Nanobody mutations against a saurian cystatin C

A tryptophan on a short helical stretch is the most distinctive residue of this site on cystatin C from Sauria, a cysteine protease inhibitor.

Target sequence: RKGRSPVMWHEEGVQRALQFAMSEYNKASNDKFASRVAEVIQAKKQIVSGIRYILDVKVGRTTCTKSAPDMANHLTCNFVVYTIPWQNKISLVNNKCQ

Starting nanobody (VHH): AVQLQASGGGFVQPGGSLRLSCAASGFTSSIYFMGWFRQAPGKEREFVSAILLEDGSTYYADSVKGRFTISRDNSKNTVYLQMNSLRAEDTATYYCAAGPWPSDTGGSYKYWGQGTQVTVSS

Structure prediction before any mutation:
């Protein structure tokens, strides 16, 4: 029940959690260029009183002339997204990049 | 638009059982969960149970855990709420609901069915 289960990155819940996490990441960034997911290293899902998505990703900058994320200059980030869909609640509860 | 038709309510003695059904039509890929809420007179509507359409994971309010079971048919267009060991405090209008993934812009739309009455009394 409280264990973390691997999930495929293409699952709708994972994709939506990543979209939310990246939106929050970019809103908090002082960089004038947005960043995007370059690679999903792993994704896990934990069923609690809602759903926790644990997302390890590489994140790279984009530019005006290059919409693809920079694979050579990237950060490795751990995002944790918590959601309770039937309560219209979603939050980024961990945002660590290095 | 999604339309939800709830049925299966009724009058039952304490300790009894009922099975609610909710059939969805006009279903779209935007629907992430289906579930049940209930509202007794003079009380706020409260969450009862939900099931996720992508993987069938189930969730229950603490007050119904171990007594109620949510399930779905293979088409995922109908969900059921099996209610066992019913108590007087389970008396309420039960509403089927379906909704999308929460929006980061602050709002999520939920589709609601018409309620079905469950009355538990001696």
């Amino acid at each position: 029940r409280k264990g973390r289960s691997p999930v495929m990155w293409h699952e709708e819940g994972v994709q939506r959690a990543l979209q939310f996490a990246m939106s929050e990441y970019n809103k908090a960034s002082n960089d004038k260029f947005a960043s995007r997911v370059a690679e999903v290293i792993q994704a896990k899902k934990q069923i609690v009183s809602g759903i926790r998505y644990i997302l390890d990703v590489k994140v790279g900058r984009t530019t005006c002339t290059k919409s693809a994320p920079d694979m050579a200059n990237h950060l490795t980030c751990n995002f944790v997204v918590y959601t309770i869909p039937w309560q219209n609640k979603i939050s980024l509860v961990n945002n660590k990049c290095q | 638009a999604v339309q939800l038709q709830a049925s299966g309510g009724g009058f039952v003695q304490p300790g009894g059982s009922l099975r609610l059904s909710c059939a969805a039509s006009g279903f779209t890929s935007s629907i992430y969960f289906m579930g049940w809420f209930r509202q007794a007179p003079g009380k706020e509507r409260e969450f009862v149970s939900a099931i996720l359409l992508e993987d069938g994971s189930t969730y229950y309010a603490d007050s119904v855990k171990g007594r109620f079971t949510i399930s779905r048919d293979n088409s995922k267009n109908t969900v059921y709420l099996q209610m066992n060991s019913l108590r007087a405090e389970d008396t309420a209008t039960y509403y089927c609901a379906a909704g999308p993934w929460p929006s980061d812009t602050g709002g999520s739309y939920k589709y609601w069915g018409q309620g079905t009455q469950v009355t538990v009394s001696s």

Numbering is sequential along each chain. Every structure, and every verdict on whether binding rose, fell or held, was computed rather than measured. A script chose the mutations and applied them to the running best, initially the starting nanobody, which could not be placed reliably on the target.

1. F33W enlarged a CDR1 aromatic residue whose contacts were unknown. The candidate was a poorer predicted binder. It also lacked a dependable pose, so no contact explained the result.

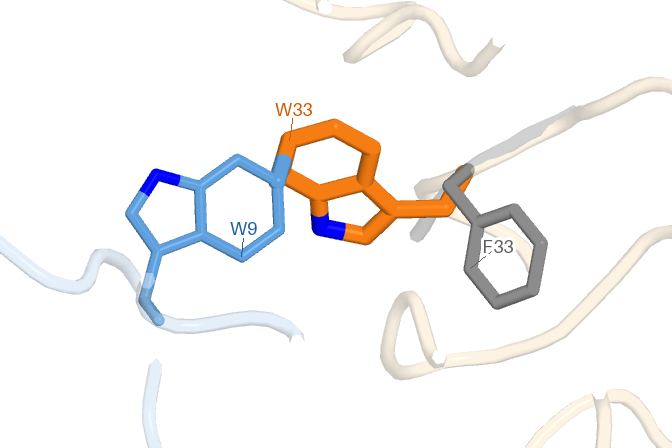
F33W with target W9, showing the old side chain in gray, the new one in orange and the target in blue. Only one of the repeated predictions is pictured each time, with dashes for its possible hydrogen bonds; some don't hold up in repeat predictions, and the text doesn't count them.

2. S108H put an imidazole ring in place of a CDR3 serine with no known partner. Computed binding went down. With the placement still uncertain, the cause stayed unclear.

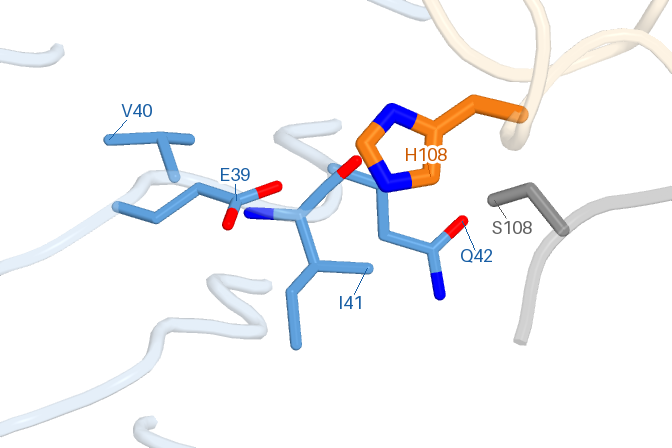
S108H with target E39, V40, I41 and Q42.

3. Y32F removed the hydroxyl from a CDR1 tyrosine, again with no contacts to go on. The modelled interface improved, and this became the running best. A credible pose emerged, with F32 against target G13 and P85. Neither offers a polar side chain, which may explain the preference for a bare ring.

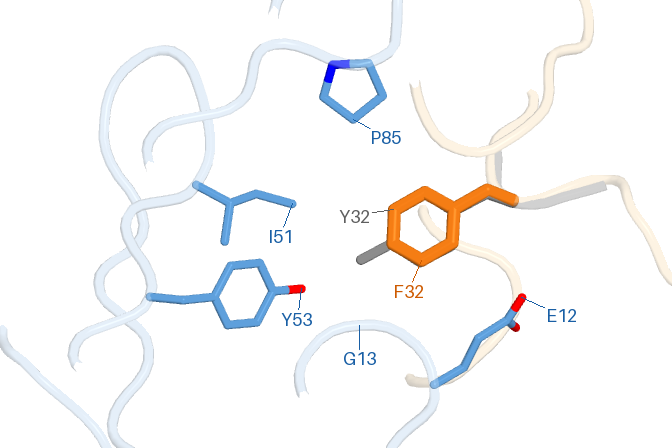
Y32F with target E12, G13, I51, Y53 and P85.

4. F32N, F33H and D104T came together. F32 had rested on target G13 and P85, and F33 on target P85 and W86. In CDR3, D104 had touched target F20 and formed a salt bridge with target K27, near the like-charged E24. The candidate was predicted to bind far more weakly. Its pose became uncertain, perhaps through loss of aromatic packing, the salt bridge or both.

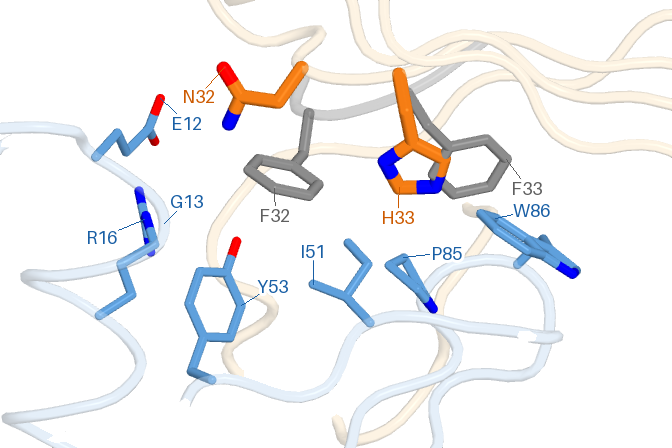
F32N and F33H with target G13, I51, P85 and W86.

5. P102V, S108T and K110H all altered CDR3. P102 had lain against target P85, N88, K89 and I90, S108 had met target N88, and K110 had no lasting partner. The combination was predicted to diminish binding. No reliable pose remained, and no single mutation could be blamed.

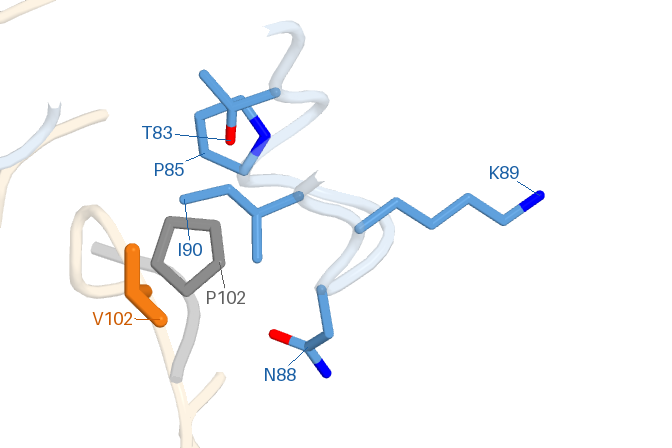
P102V with target P85, N88, K89 and I90.

6. F32N alone replaced the ring lying on target G13 and P85 with a small amide. Computed binding fell steeply. The nanobody could no longer be placed, suggesting that this patch needs a nonpolar partner and that F32N could account for much of the loss in candidate 4.

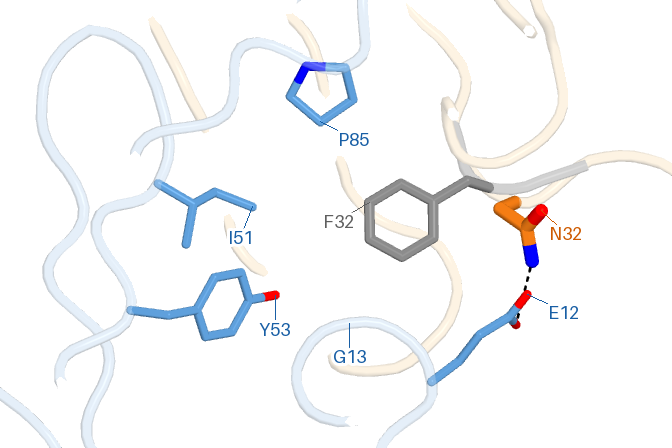
F32N with target G13, I51, Y53 and P85.

7. Y59F took the hydroxyl off a CDR2 tyrosine that touched target I47, G50, I51 and W86. Predicted to bind more tightly, the candidate became the running best. F59 kept those neighbours and added target S49. Binder S57 reached target I47, while binder E54 gave up contacts with the acidic target E11 and E12 and formed a salt bridge with target K45. Phenylalanine probably suited this largely hydrophobic patch, and the better charge pairing may have contributed.

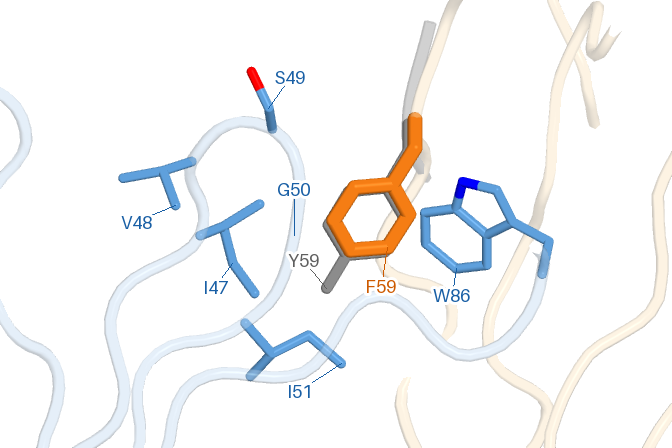
Y59F with target I47, S49, G50, I51 and W86.

8. F33W, P102Q and S103P were combined. F33 had contacted target P85 and W86, P102 had contacted target P85, N88 and I90, and S103 had no consistent partner. This was a better predicted binder, and all three mutations were carried forward. W33 kept the same partners, Q102 grazed target F20 and I90, and P103 brushed target N88. Binder W101 gained a hydrogen bond to target Y53 and binder Y109 reached target W86, although some packing was lost, including binder F32 on target P85. A resettling of CDR3 may have helped, but this candidate alone could not apportion credit.

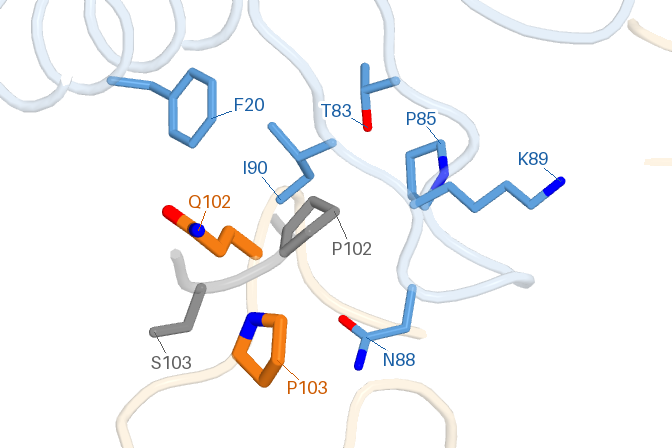
P102Q and S103P with target F20, P85, N88 and I90.

9. W33F restored the smaller ring at the position facing target P85 and W86. The modelled interface deteriorated sharply. F33 still touched both, but binder W101 lost its hydrogen bond to target Y53, and binder Y109 left target N88. The indole may therefore have supported the arrangement of CDR3. Since tryptophan was unfavorable in candidate 1, its value apparently depended on the other mutations present.

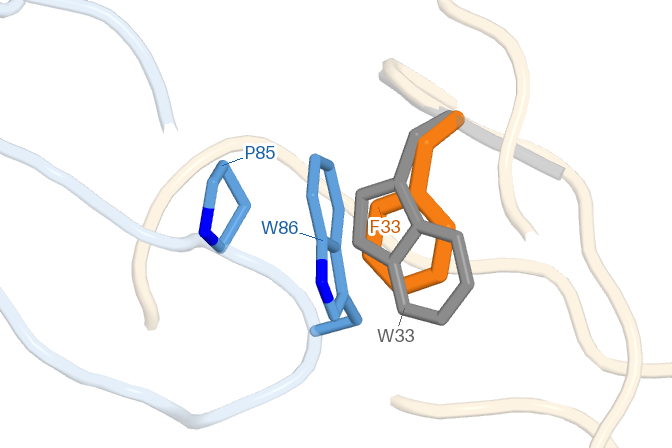
W33F with target P85 and W86.

10. A50F, W101L and K110V spanned CDR2 and CDR3. A50 had touched target W86, and K110 had hydrogen-bonded to that residue's backbone. W101 had nestled among target R16, A17, F20, Y53, V81, T83 and I90. Computed binding dropped heavily. In a shifted pose, F50 met target I47, G50 and W86, V110 leaned on target W86, and L101 made only a backbone hydrogen bond to target T83. Losing the indole's broad packing was a plausible cause, though not an isolated one.

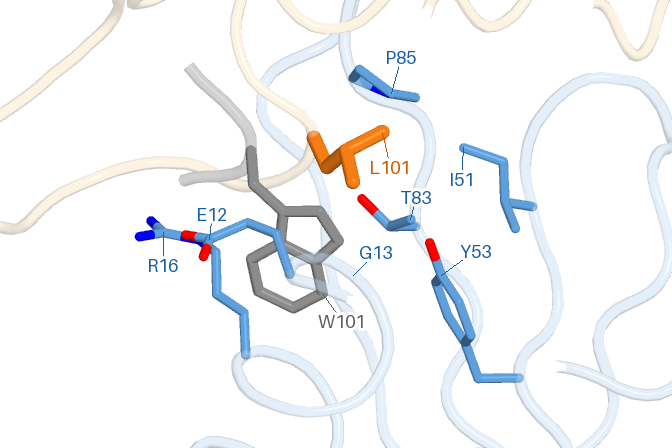
W101L with target R16, Y53, T83 and P85.

11. K110W alone replaced the lysine bonded to the backbone of target W86. The result was a much poorer predicted binder. W110 found no stable partner, the pose moved, and binder F32 and W33 lost target I51 and P85, respectively. A rigid indole probably could not reach the backbone as the flexible lysine had.

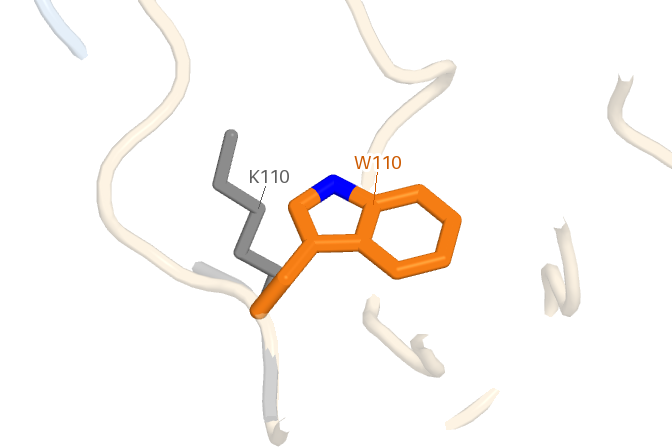
K110W, with no target residue close enough to be drawn.

12. W33Y, P100A and Y109K were introduced at once. W33 had sat against target P85 and W86, P100 had skimmed target P85, and Y109 had covered target W86, Q87 and N88. Together they were predicted to diminish binding greatly. Y33 retained both partners, while A100 and K109 made no steady contact. A smaller ring at position 33 may have hurt as in candidate 9, and removing proline may have loosened CDR3.

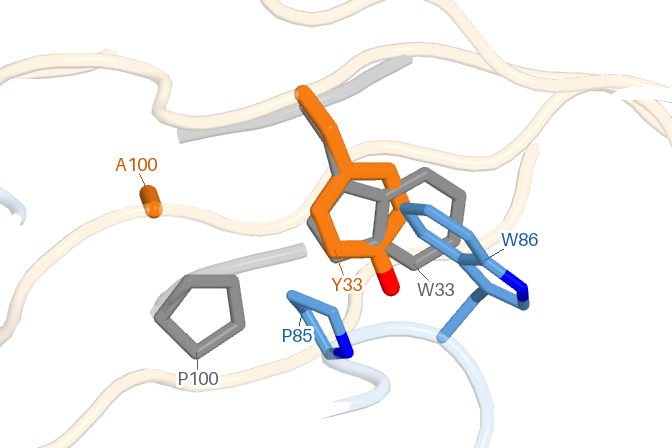
W33Y and P100A with target P85 and W86.

13. T58W added bulk at a CDR2 position only lightly in contact with target I47. The modelled interface deteriorated severely. No trustworthy pose remained, and so slight an original contact did not explain so large an effect.

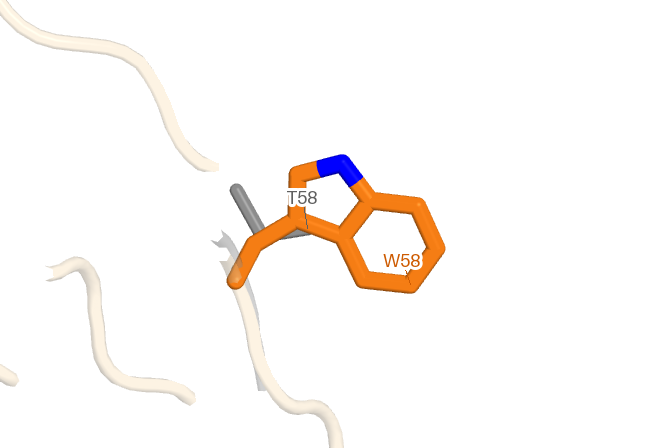
T58W, with no target residue near enough to show.

14. Y109K by itself removed the ring lying over target W86, Q87 and N88. Computed binding was essentially unchanged, and the running best kept its tyrosine. K109 had no persistent contact, so that packing seemed dispensable. The loss in candidate 12 therefore more likely involved W33Y, P100A or the combination.

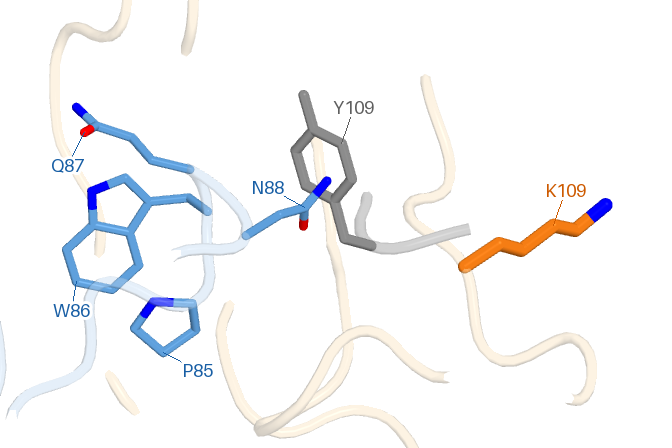
Y109K with target P85, W86, Q87 and N88.

15. W101S shrank the residue that bridged the target's helix, at R16, A17 and F20, and its strands, at Y53, V81, T83 and I90. The candidate was predicted to bind much more weakly. It had no settled pose, presumably because serine was too small to span these surfaces or reach target Y53.

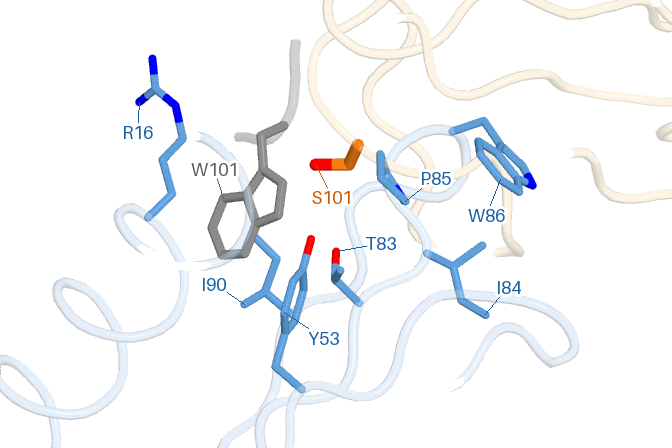
W101S with target R16, Y53, T83 and I90.

16. W101E put a carboxylate in place of the same indole, the hydrogen-bond partner of target Y53. Computed binding plunged. The placement was again unreliable. Glutamate lacks a broad flat face, and its charge would likely be costly to bury among these mostly uncharged residues, even near target R16.

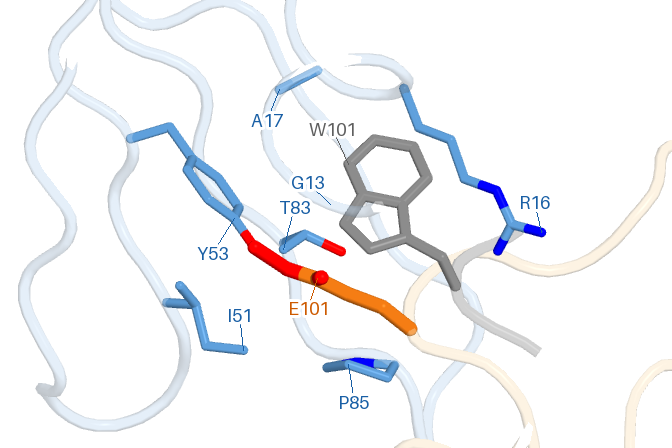
W101E with target R16, A17, Y53 and T83.

17. L52I moved the branch point of a CDR2 side chain resting on target I51. Predicted binding stayed about level, and leucine was retained. I52 made the same contact, suggesting that either aliphatic shape fitted. Binder E54 lost its salt bridge to target K45, while binder D55 moved away from the like-charged target E11, changes that may have offset each other.

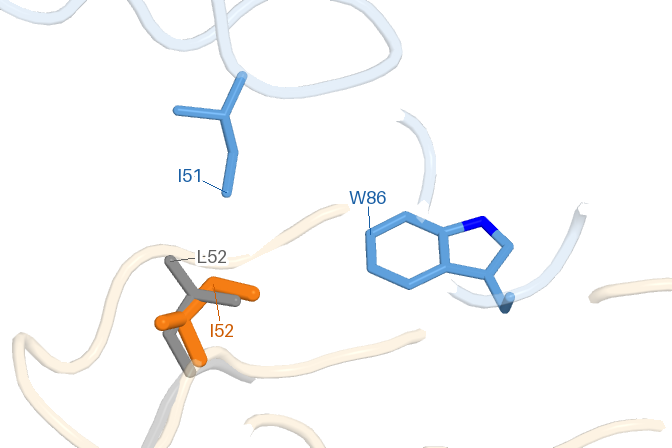
L52I with target I51 and W86.

18. A50S added a hydroxyl to the alanine beside target W86. The modelled interface became far worse. S50 held no steady contact, the nanobody shifted, binder F32 and F59 left target I51, and binder Y109 left target W86. A polar group was probably hard to accommodate against the target's indole.

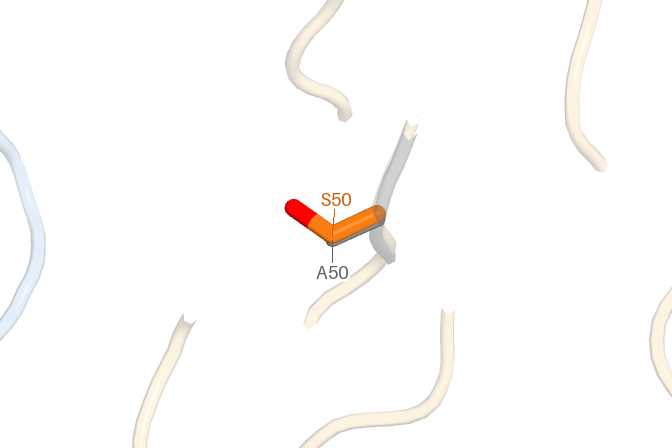
A50S, with no target residue within drawing distance.

19. F32Y, F59Y and Q102P restored starting residues. F32 had touched target G13 and I51, F59 had covered target I47, S49, G50, I51 and W86, and Q102 had just reached target F20 and I90. The candidate was a far poorer predicted binder. Its pose was no longer defined. Returning hydroxyls to nonpolar patches was a likely cause, consistent with candidates 3 and 7, but the proline's share was unknown.

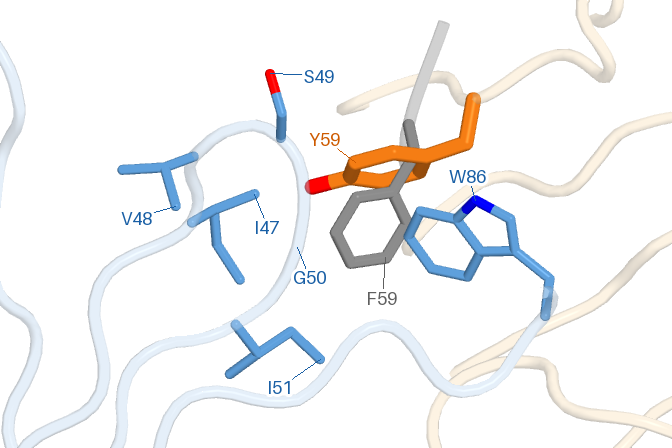
F59Y with target I47, S49, G50, I51 and W86.

The overall best was candidate 8, carrying Y32F, F33W, Y59F, P102Q and S103P. It was a far better predicted binder than the start, with a confidently modelled interface.

Final sequence: AVQLQASGGGFVQPGGSLRLSCAASGFTSSIFWMGWFRQAPGKEREFVSAILLEDGSTFYADSVKGRFTISRDNSKNTVYLQMNSLRAEDTATYYCAAGPWQPDTGGSYKYWGQGTQVTVSS

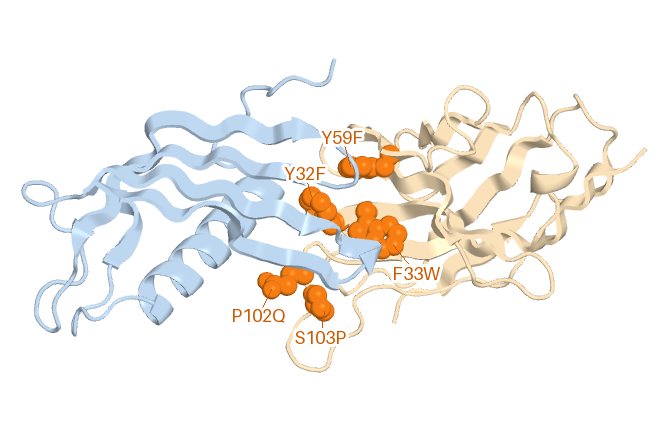
The final complex, with the target pale blue, the binder pale orange and side chains that differ from the start as orange spheres.

Against this target, the predictions favored a largely aromatic binding face. Binder W101 filled the space between helix and strands and hydrogen-bonded to target Y53. Target W86 was surrounded by binder W33, framework F47, a small nonpolar A50 and F59, with binder K110 bonding to its backbone. Phenylalanine was preferred to tyrosine at binder positions 32 and 59, both near target I51, while tryptophan at 33 was favored only alongside the other retained mutations. Binder E54 and D55 paired with target K45, but were never mutated directly.

The predictions tolerated isoleucine at binder position 52 and lysine at 109. They argued against polar groups at 32, 50 and 59, small or charged replacements at 101, and tryptophan at 58 or 110.